A patch of protein surface where acidic and basic side chains lie among hydrophobic ones poses an awkward problem: a binder must cover the greasy parts without stranding a charge or pressing like charges together. The target here, PTS ascorbate transporter subunit IIB from Aerococcus christensenii, offered such a patch to an antibody Fv.

Target sequence: MLKIVAACGNGMGSSLMVKLKIESVCQEMGIDAHIDHMSIGDAKNVYRNYDIIICSQALLHNFSQLENIKVIGLRNLLSTEEIKEKFIENDIK

Starting heavy-chain and light-chain variable domains: VH: EVQLQESGPSLVKPSQTLSLTCSVTGDSIRRGEWNWIRKFPGNKLEYMGYISYNGETSYNPSLESRISITRDTSKNQYYLQLNSVTTEDTATYFCARLARLFRDNYWGQGTTLTVSS VL: QAVVTQESALTTSPGETVTLTCRSSTGAAADNFYVNWVQEKPDHLFTGLIGGKGRRFPGVPARFSGSLIGDKAALTITGAQTEDEAIYFCALWYNKRWVFGGGTKLTVL

The predicted pose of the binder on its target:
């Protein structure tokens, strides 16, 4: 089971919506995943518990020093099509 | 089915540049990380580096001054250049896809390259 | 710089269970999600066996399994067969690169 975290710099409400979109894509693609959402700072503190961090492409630099984690940046965090595209590009599933 | 095939010369003279091509079928090099690995006489593997789906490269620090990995996405090919070779660069060279999360591993058949006068 | 260490050689018999190990000089094998096991058979035939989190690649026999034991990665062959005689490499992911172990020659007598 994959462990995915949606990390957002803006209010926690929008990170919840991102989580729900990622869950929808995982269900559609047949990916067995657990998705959490949290702030960027919290994600950096607990990233060792996760396989994938998903964040805005503009915020990727916050995670550039981390090891043993896949970091995926999205231009539109709510775009189901972009999430699928990034999953395919990064060999998710 | 994903297949990787190495091609290039089998003999290179010392001080020249080694150049190899990996041709990929069954998948797009716009996805994942695409590696070069070599096997020396005596069964030692050395990881050389990768080029990723977005063109980012990462190299083994021991080779960083001499190595270049590039790609042509329109041909679905990626390339290895190793400058200033010596006889110690004699090896069998493999292109490979190594999975970090899930996807499958795929290895080329390897091409033996000898550095000799 | 991380050094990845494997047993140089192991001998087993058909039907036996054998475990190959893979240790990092930095102890990162326990934290490394991306441990890969590959099998090399004669004429440079490399086959991926086990990927990250112990996932067996498609077509790999069920007798092969990957796990973490303490700070080491482990490849277990349950009921070894004569065709399993090969060289087995592990690879660990560090700082945006793979680091291969020296390989374990498995003999099945």
């Amino acid at each position: 089971m994959l462990k995915i975290v949606a990390a957002c710099g803006n209010g926690m409400g929008s990170s919840l919506m991102v989580k729900l979109k990622i869950e929808s894509v995982c269900q559609e693609m047949g990916i067995d995943a657990h998705i959490d959402h949290m702030s960027i700072g919290d994600a950096k503190n607990v990233y060792r518990n996760y396989d994938i961090i998903i964040c805005s492409q503009a915020l990727l630099h916050n995670f550039s020093q981390l090891e043993n984690i896949k970091v995926i940046g999205l231009r539109n965090l709510l775009s189901t099509e972009e999430i699928k595209e990034k999953f395919i590009e990064n060999d998710i599933k | 089915e994903v297949q990787l095939q190495e091609s290039g010369p089998s003999l290179v003279k010392p001080s020249q540049t080694l150049s190899l091509t990996c041709s990929v079928t069954g998948d797009s090099i716009r996805r994942g990380e695409w590696n070069w690995i070599r096997k020396f006489p005596g069964n030692k593997l050395e990881y050389m580096g990768y080029i990723s789906y977005n063109g980012e490269t990462s190299y083994n620090p021991s080779l960083e001054s001499r190595i270049s990995i590039t790609r042509d996405t329109s041909k679905n090919q990626y390339y290895l250049q190793l400058n200033s070779v010596t006889t110690e660069d004699t090896a069998t060279y493999f292109c490979a896809r190594l999975a970090r999360l899930f996807r499958d591993n795929y290895w080329g058949q390897g091409t033996t390259l000898t550095v000799s006068s | 710089q991380a050094v990845v260490t494997q047993e140089s050689a192991l001998t087993t018999s058909p039907g036996e269970t054998v475990t190959l190990t893979c240790r990092s000089s930095t102890g990162a094998a326990a934290d490394n999600f991306y441990v890969n096991w590959v099998q090399e058979k004669p004429d440079h035939l490399f086959t991926g066996l086990i990927g990250g989190k112990g996932r067996r690649f498609p077509g790999v026999p069920a007798r092969f399994s990957g796990s973490l034991i303490g700070d080491k990665a482990a490849l277990t062959i349950t009921g070894a067969q004569t065709e399993d005689e090969a060289i087995y490499f592990c690879a660990l992911w560090y700082n945006k690169r793979w680091v291969f172990g020296g390989g374990t020659k498995l003999t099945v007598l």

All structures and binding effects described here were computed, not measured, and may be mistaken. Numbering runs sequentially along each chain.

In the starting model, the heavy-chain CDR-H3 loop laid Leu101 and Phe102 against the target's hydrophobic residues, while its Arg97 and Arg103 formed salt bridges with target Asp91. Light-chain Lys53 paired with target Asp51.

The first mutant, heavy-chain F102S, was predicted to bind more strongly than the start. Phe102 had rested against target Leu2, Ile92 and Lys93; serine instead hydrogen-bonded to Asp91 and touched Lys93. Heavy-chain Asp104 gained a salt bridge with Lys93, though it also neared Asp91. A small polar group apparently suited this charged corner better than a ring, and the mutant became the best design so far.

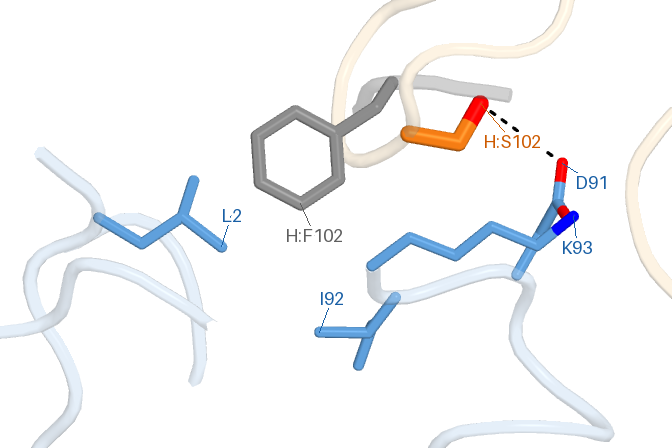
Heavy-chain F102S beside target Leu2, Asp91, Ile92 and Lys93, with the old side chain in gray, the new one in orange and target residues in blue. Throughout, dashed lines are the polar contacts of just the one model drawn; the text counts only contacts that most of the models share.

Heavy-chain S102D scored far below that design, and no reliable complex emerged. Serine's hydroxyl could donate a hydrogen bond to target Asp91, whereas aspartate would probably bring one carboxylate up against another. Serine stayed.

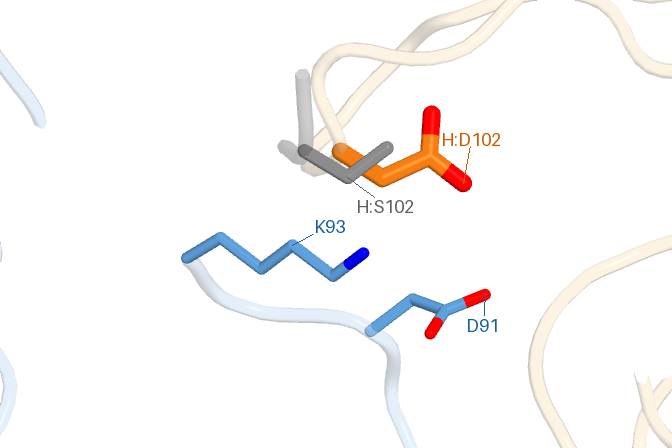
Heavy-chain S102D with target Asp91 and Lys93.

Light-chain Y34I was expected to hurt binding badly and was dropped. Tyr34, in CDR-L1, had hydrogen-bonded to target Asp51. Isoleucine has no polar side-chain group to offer, which may explain why the antibody could no longer be placed with confidence.

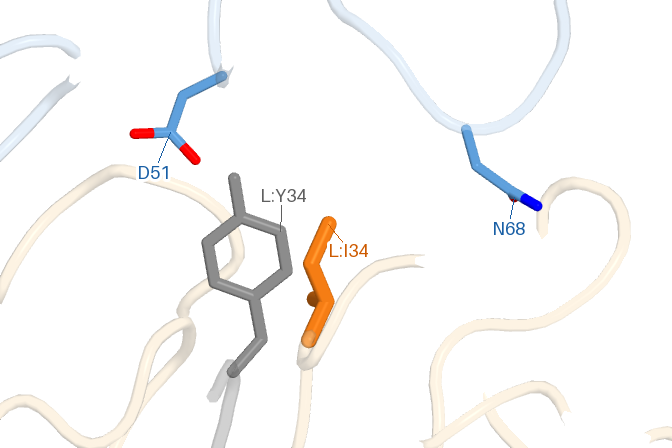
Light-chain Y34I with target Asp51 and Asn68.

With heavy-chain L101V, predicted binding was stronger, and the substitution was kept. Valine preserved leucine's contacts with target Ile52, Lys70 and Ile92 and added Asp51. Light-chain Tyr34 shifted its hydrogen bond to the Asp51 backbone and settled against Ile69, while heavy-chain Tyr53 lost Asn90. The shorter side chain may have let the loop sit more snugly.

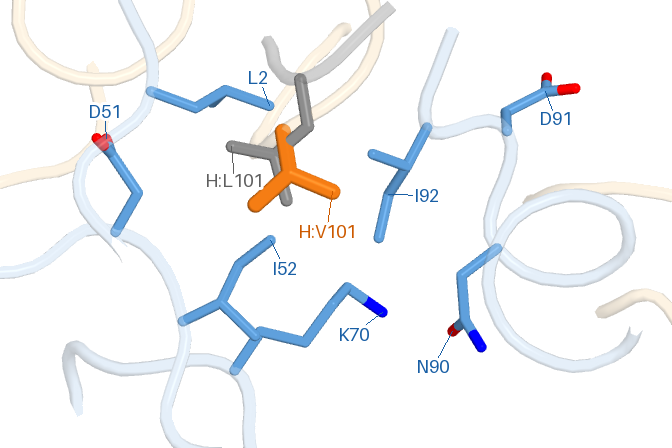
Heavy-chain L101V among target Leu2, Asp51, Ile52, Lys70 and Ile92.

Light-chain N32G substantially underperformed the best design so far in silico and was set aside. Asn32, in CDR-L1, had only grazed target Arg48, Asn49 and Asn68, and glycine made no lasting contact. Although light-chain Asn95 gained a backbone hydrogen bond to Glu67, heavy-chain Val101 lost Ile52 and Ile92, and light-chain Arg55 lost Leu2. The cost therefore seemed to lie in hydrophobic packing elsewhere.

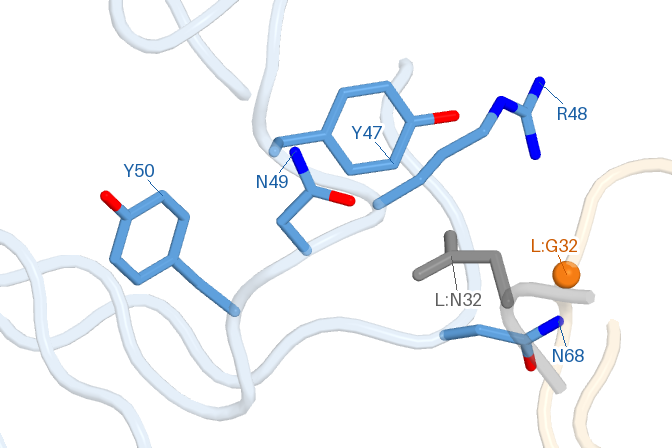
Light-chain N32G near target Arg48, Asn49 and Asn68.

Predicted binding was much weaker for heavy-chain D104I, which yielded no dependable binding geometry. Isoleucine removed a negative charge near target Asp91, but also the salt bridge with Lys93. The aspartate may have mattered for that pairing, for the shape of CDR-H3, or both, and it was retained.

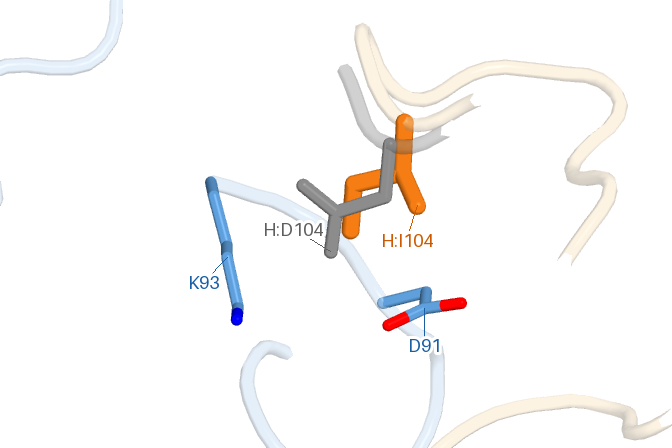
Heavy-chain D104I with target Asp91 and Lys93.

Heavy-chain R100Y also scored far below the best design so far. Arg100 sat close to target Lys70, a pairing of positive charges that looked unfavorable, yet tyrosine left the complex without a trustworthy arrangement. The contacts did not explain this, and arginine stayed.

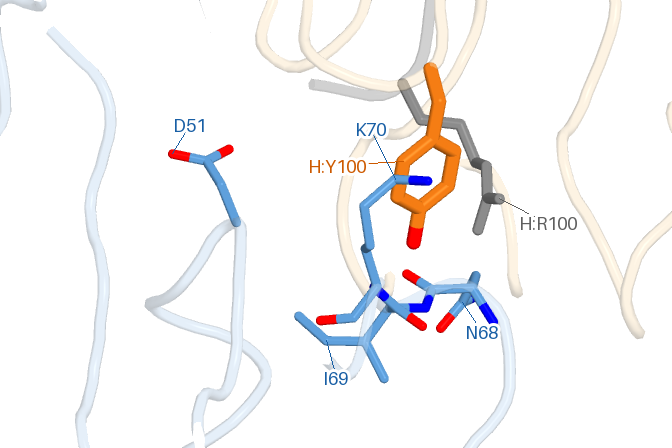
Heavy-chain R100Y near target Asp51, Asn68, Ile69 and Lys70.

Heavy-chain D104P was expected to hurt considerably and was discarded. Like isoleucine, proline could not pair with target Lys93, and its ring would also restrict the loop's backbone. No convincing complex was found, so these possible causes could not be separated.

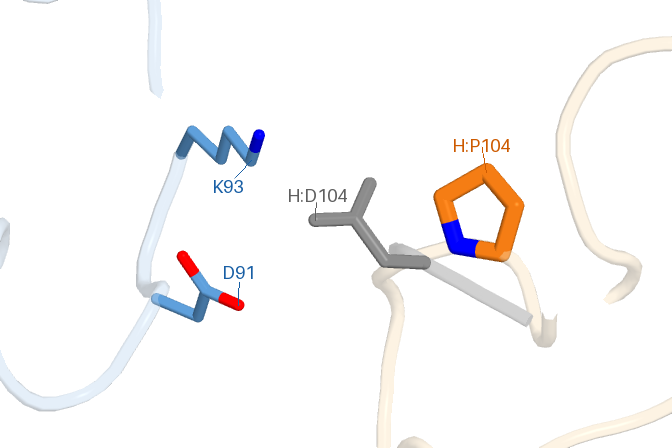
Heavy-chain D104P laid onto the earlier design's pose, with target Asp91 and Lys93.

The next mutant combined heavy-chain R103K with light-chain N32G and outperformed the best design so far in silico by a wide margin, taking its place. Arg103 had by then only brushed target Asp91 and Lys93, whereas lysine packed against Lys93. Gly32 lightly touched Arg48 and Asn68. Elsewhere, heavy-chain Asp27 gained a salt bridge with Lys93, light-chain Tyr34 a backbone hydrogen bond with Asn68, and light-chain Lys53 contact with Tyr50.

Because N32G alone had scored poorly on the same parent, Lys103 made the difference in that background, perhaps by letting both chains reseat. R103K was never tested alone, however, so whether the glycine contributed remained unknown.

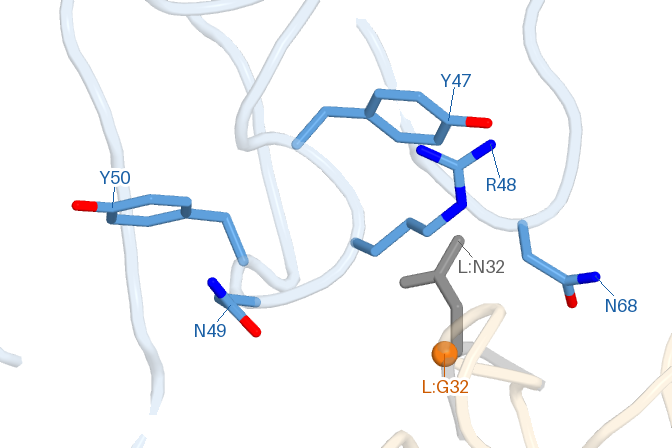
Light-chain N32G, as part of the double mutant, near target Arg48, Asn49 and Asn68.

Together, heavy-chain R97E and V101Y gave far weaker predicted binding and were rejected. Glutamate reversed the charge that had paired with target Asp91, while tyrosine put a large ring where valine had fitted against Ile52 and Ile92. Either repulsion or crowding could account for the lack of a well-defined complex.

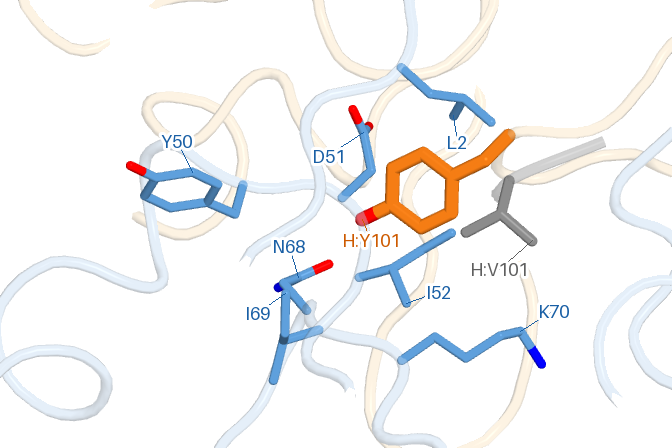
Heavy-chain V101Y laid onto the earlier design's pose, near target Leu2, Asp51, Ile52 and Lys70.

Heavy-chain R31Y fell far below the best design so far in the predictions. Arg31, in CDR-H1, had leaned on target Ile88 and formed a salt bridge with Asp91, despite lying near Lys93. Tyrosine could offer packing but no positive charge, a plausible reason why its placement became uncertain. Arginine was kept.

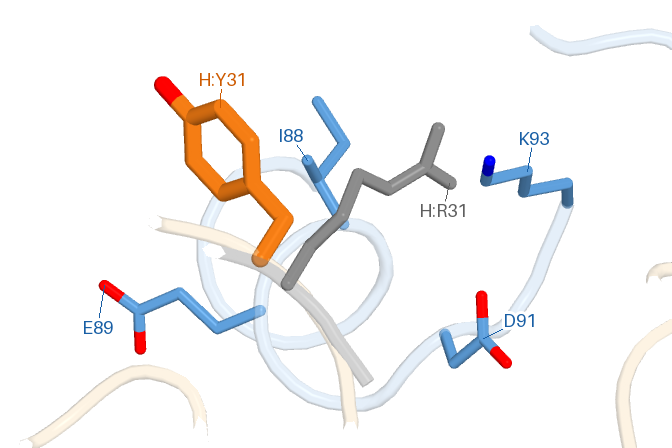
Heavy-chain R31Y with target Ile88, Glu89, Asp91 and Lys93.

Pairing heavy-chain V101I with light-chain K53R was expected to hurt markedly, and neither was adopted. Isoleucine kept valine's contacts and also reached target Leu2. In CDR-L2, Lys53 had hydrogen-bonded to the backbone of target Arg48, Tyr50 and Asn68; arginine bonded to that of Arg48 and Asn49 instead, and packed more widely. Meanwhile, heavy-chain Lys103 lost Lys93, light-chain Tyr34 lost its Asn68 hydrogen bond, and light-chain Arg55 lost Met1. The larger side chains may have disturbed the fit, though neither could be singled out.

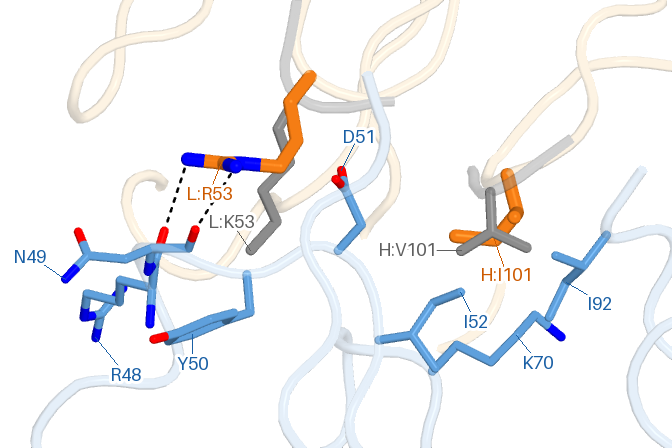
Heavy-chain V101I and light-chain K53R with target Arg48, Asn49, Tyr50, Asp51, Ile52, Lys70 and Ile92.

A mutant carrying heavy-chain Y53R and light-chain D31Q underperformed severely in silico and went no further. Tyr53, in CDR-H2, had lain against target Glu89, and Asp31, in CDR-L1, had formed a salt bridge with Arg48. One substitution removed a ring and the other a complementary charge; without a credible complex, their effects could not be disentangled.

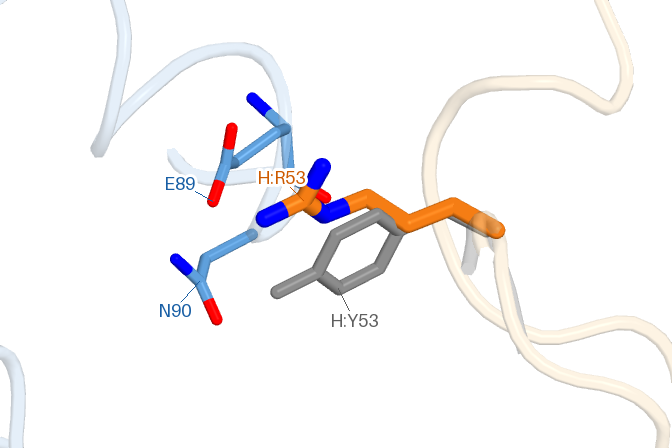
Heavy-chain Y53R laid onto the earlier design's pose, with target Glu89 and Asn90.

For heavy-chain R100H, predicted binding was far weaker, and arginine again stayed. Mostly neutral histidine should have eased the repulsion with target Lys70, yet like tyrosine it gave no reliable complex. Arg100 perhaps served a structural role that its target contacts did not reveal.

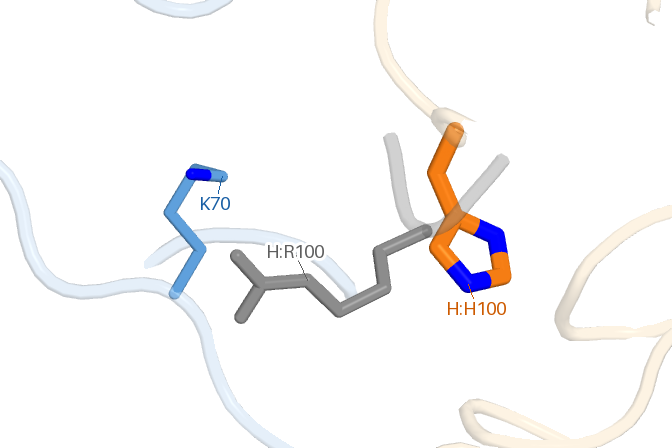
Heavy-chain R100H laid onto the earlier design's pose, with target Lys70.

Light-chain V35T scored about level with the best design so far and was not carried forward. Neither valine nor the similarly shaped threonine held any contact with the target from this CDR-L1 position, consistent with the lack of effect.

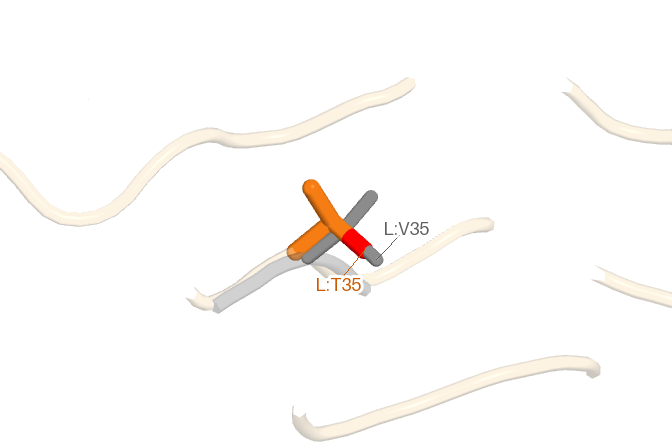
Light-chain V35T, with no target residue close enough to be drawn.

Heavy-chain N105G left predicted binding essentially unchanged, so asparagine remained. Neither residue engaged the target steadily from this part of CDR-H3. Heavy-chain Lys103 lost its contact with Lys93 and light-chain Arg55 its contact with Met1, suggesting that those touches were dispensable.

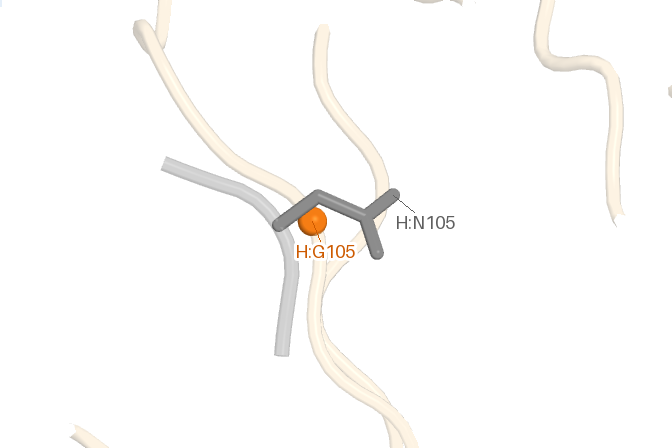
Heavy-chain N105G, with no target residue near enough to be shown.

Heavy-chain D104F with light-chain F33L scored far below the best design so far, produced no dependable complex and was discarded. By then Asp104 only skimmed target Lys93, and Phe33, in CDR-L1, only skimmed Asn68. Such faint contacts explained little. The result fitted a loop-shaping role for Asp104, but F33L could equally have been responsible.

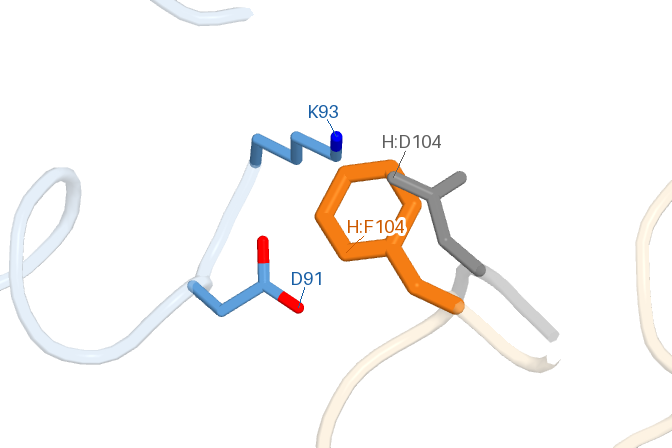
Heavy-chain D104F laid onto the earlier design's pose, with target Asp91 and Lys93.

The best design overall thus carried heavy-chain L101V, F102S and R103K with light-chain N32G. Its interface was modelled with confidence, and its predicted binding was far stronger than that of the start.

Final sequences: VH: EVQLQESGPSLVKPSQTLSLTCSVTGDSIRRGEWNWIRKFPGNKLEYMGYISYNGETSYNPSLESRISITRDTSKNQYYLQLNSVTTEDTATYFCARLARVSKDNYWGQGTTLTVSS VL: QAVVTQESALTTSPGETVTLTCRSSTGAAADGFYVNWVQEKPDHLFTGLIGGKGRRFPGVPARFSGSLIGDKAALTITGAQTEDEAIYFCALWYNKRWVFGGGTKLTVL

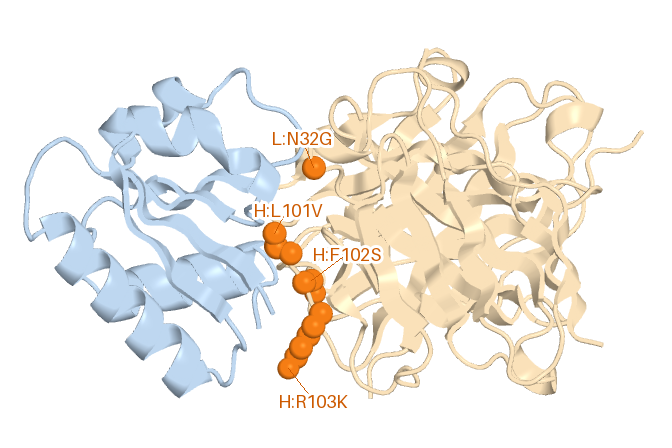
The whole final complex, with the target in pale blue, the binder in pale orange and side chains that differ from the start as orange spheres.

For this target, the predictions favored a compact hydrophobic side chain, heavy-chain Val101, against Ile52 and Ile92, with polar partners around it. Target Asp91 was best served by positive charges from heavy-chain Arg31 and Arg97 and a small hydrogen-bond donor, Ser102. Target Lys93 was met by heavy-chain Asp27 and Lys103, the latter favored in combination with light-chain Gly32. On the light-chain side, the preferred model used Tyr34 and Lys53 to hydrogen-bond to the target backbone around Arg48 to Asp51 and Asn68 to Lys70, with Asp31 pairing with Arg48 and Arg55 with Asp51.

The predictions argued against an acid at heavy-chain 102, an aliphatic replacement for light-chain Tyr34, and rings in place of heavy-chain Arg31 or Arg100. They also favored keeping heavy-chain Asp104. Larger residues at heavy-chain 101 fared worse, although isoleucine and tyrosine were tested only alongside other substitutions. Above all, the predictions favored judging each side chain in context, since removing an apparent charge clash or adding contacts did not guarantee stronger computed binding.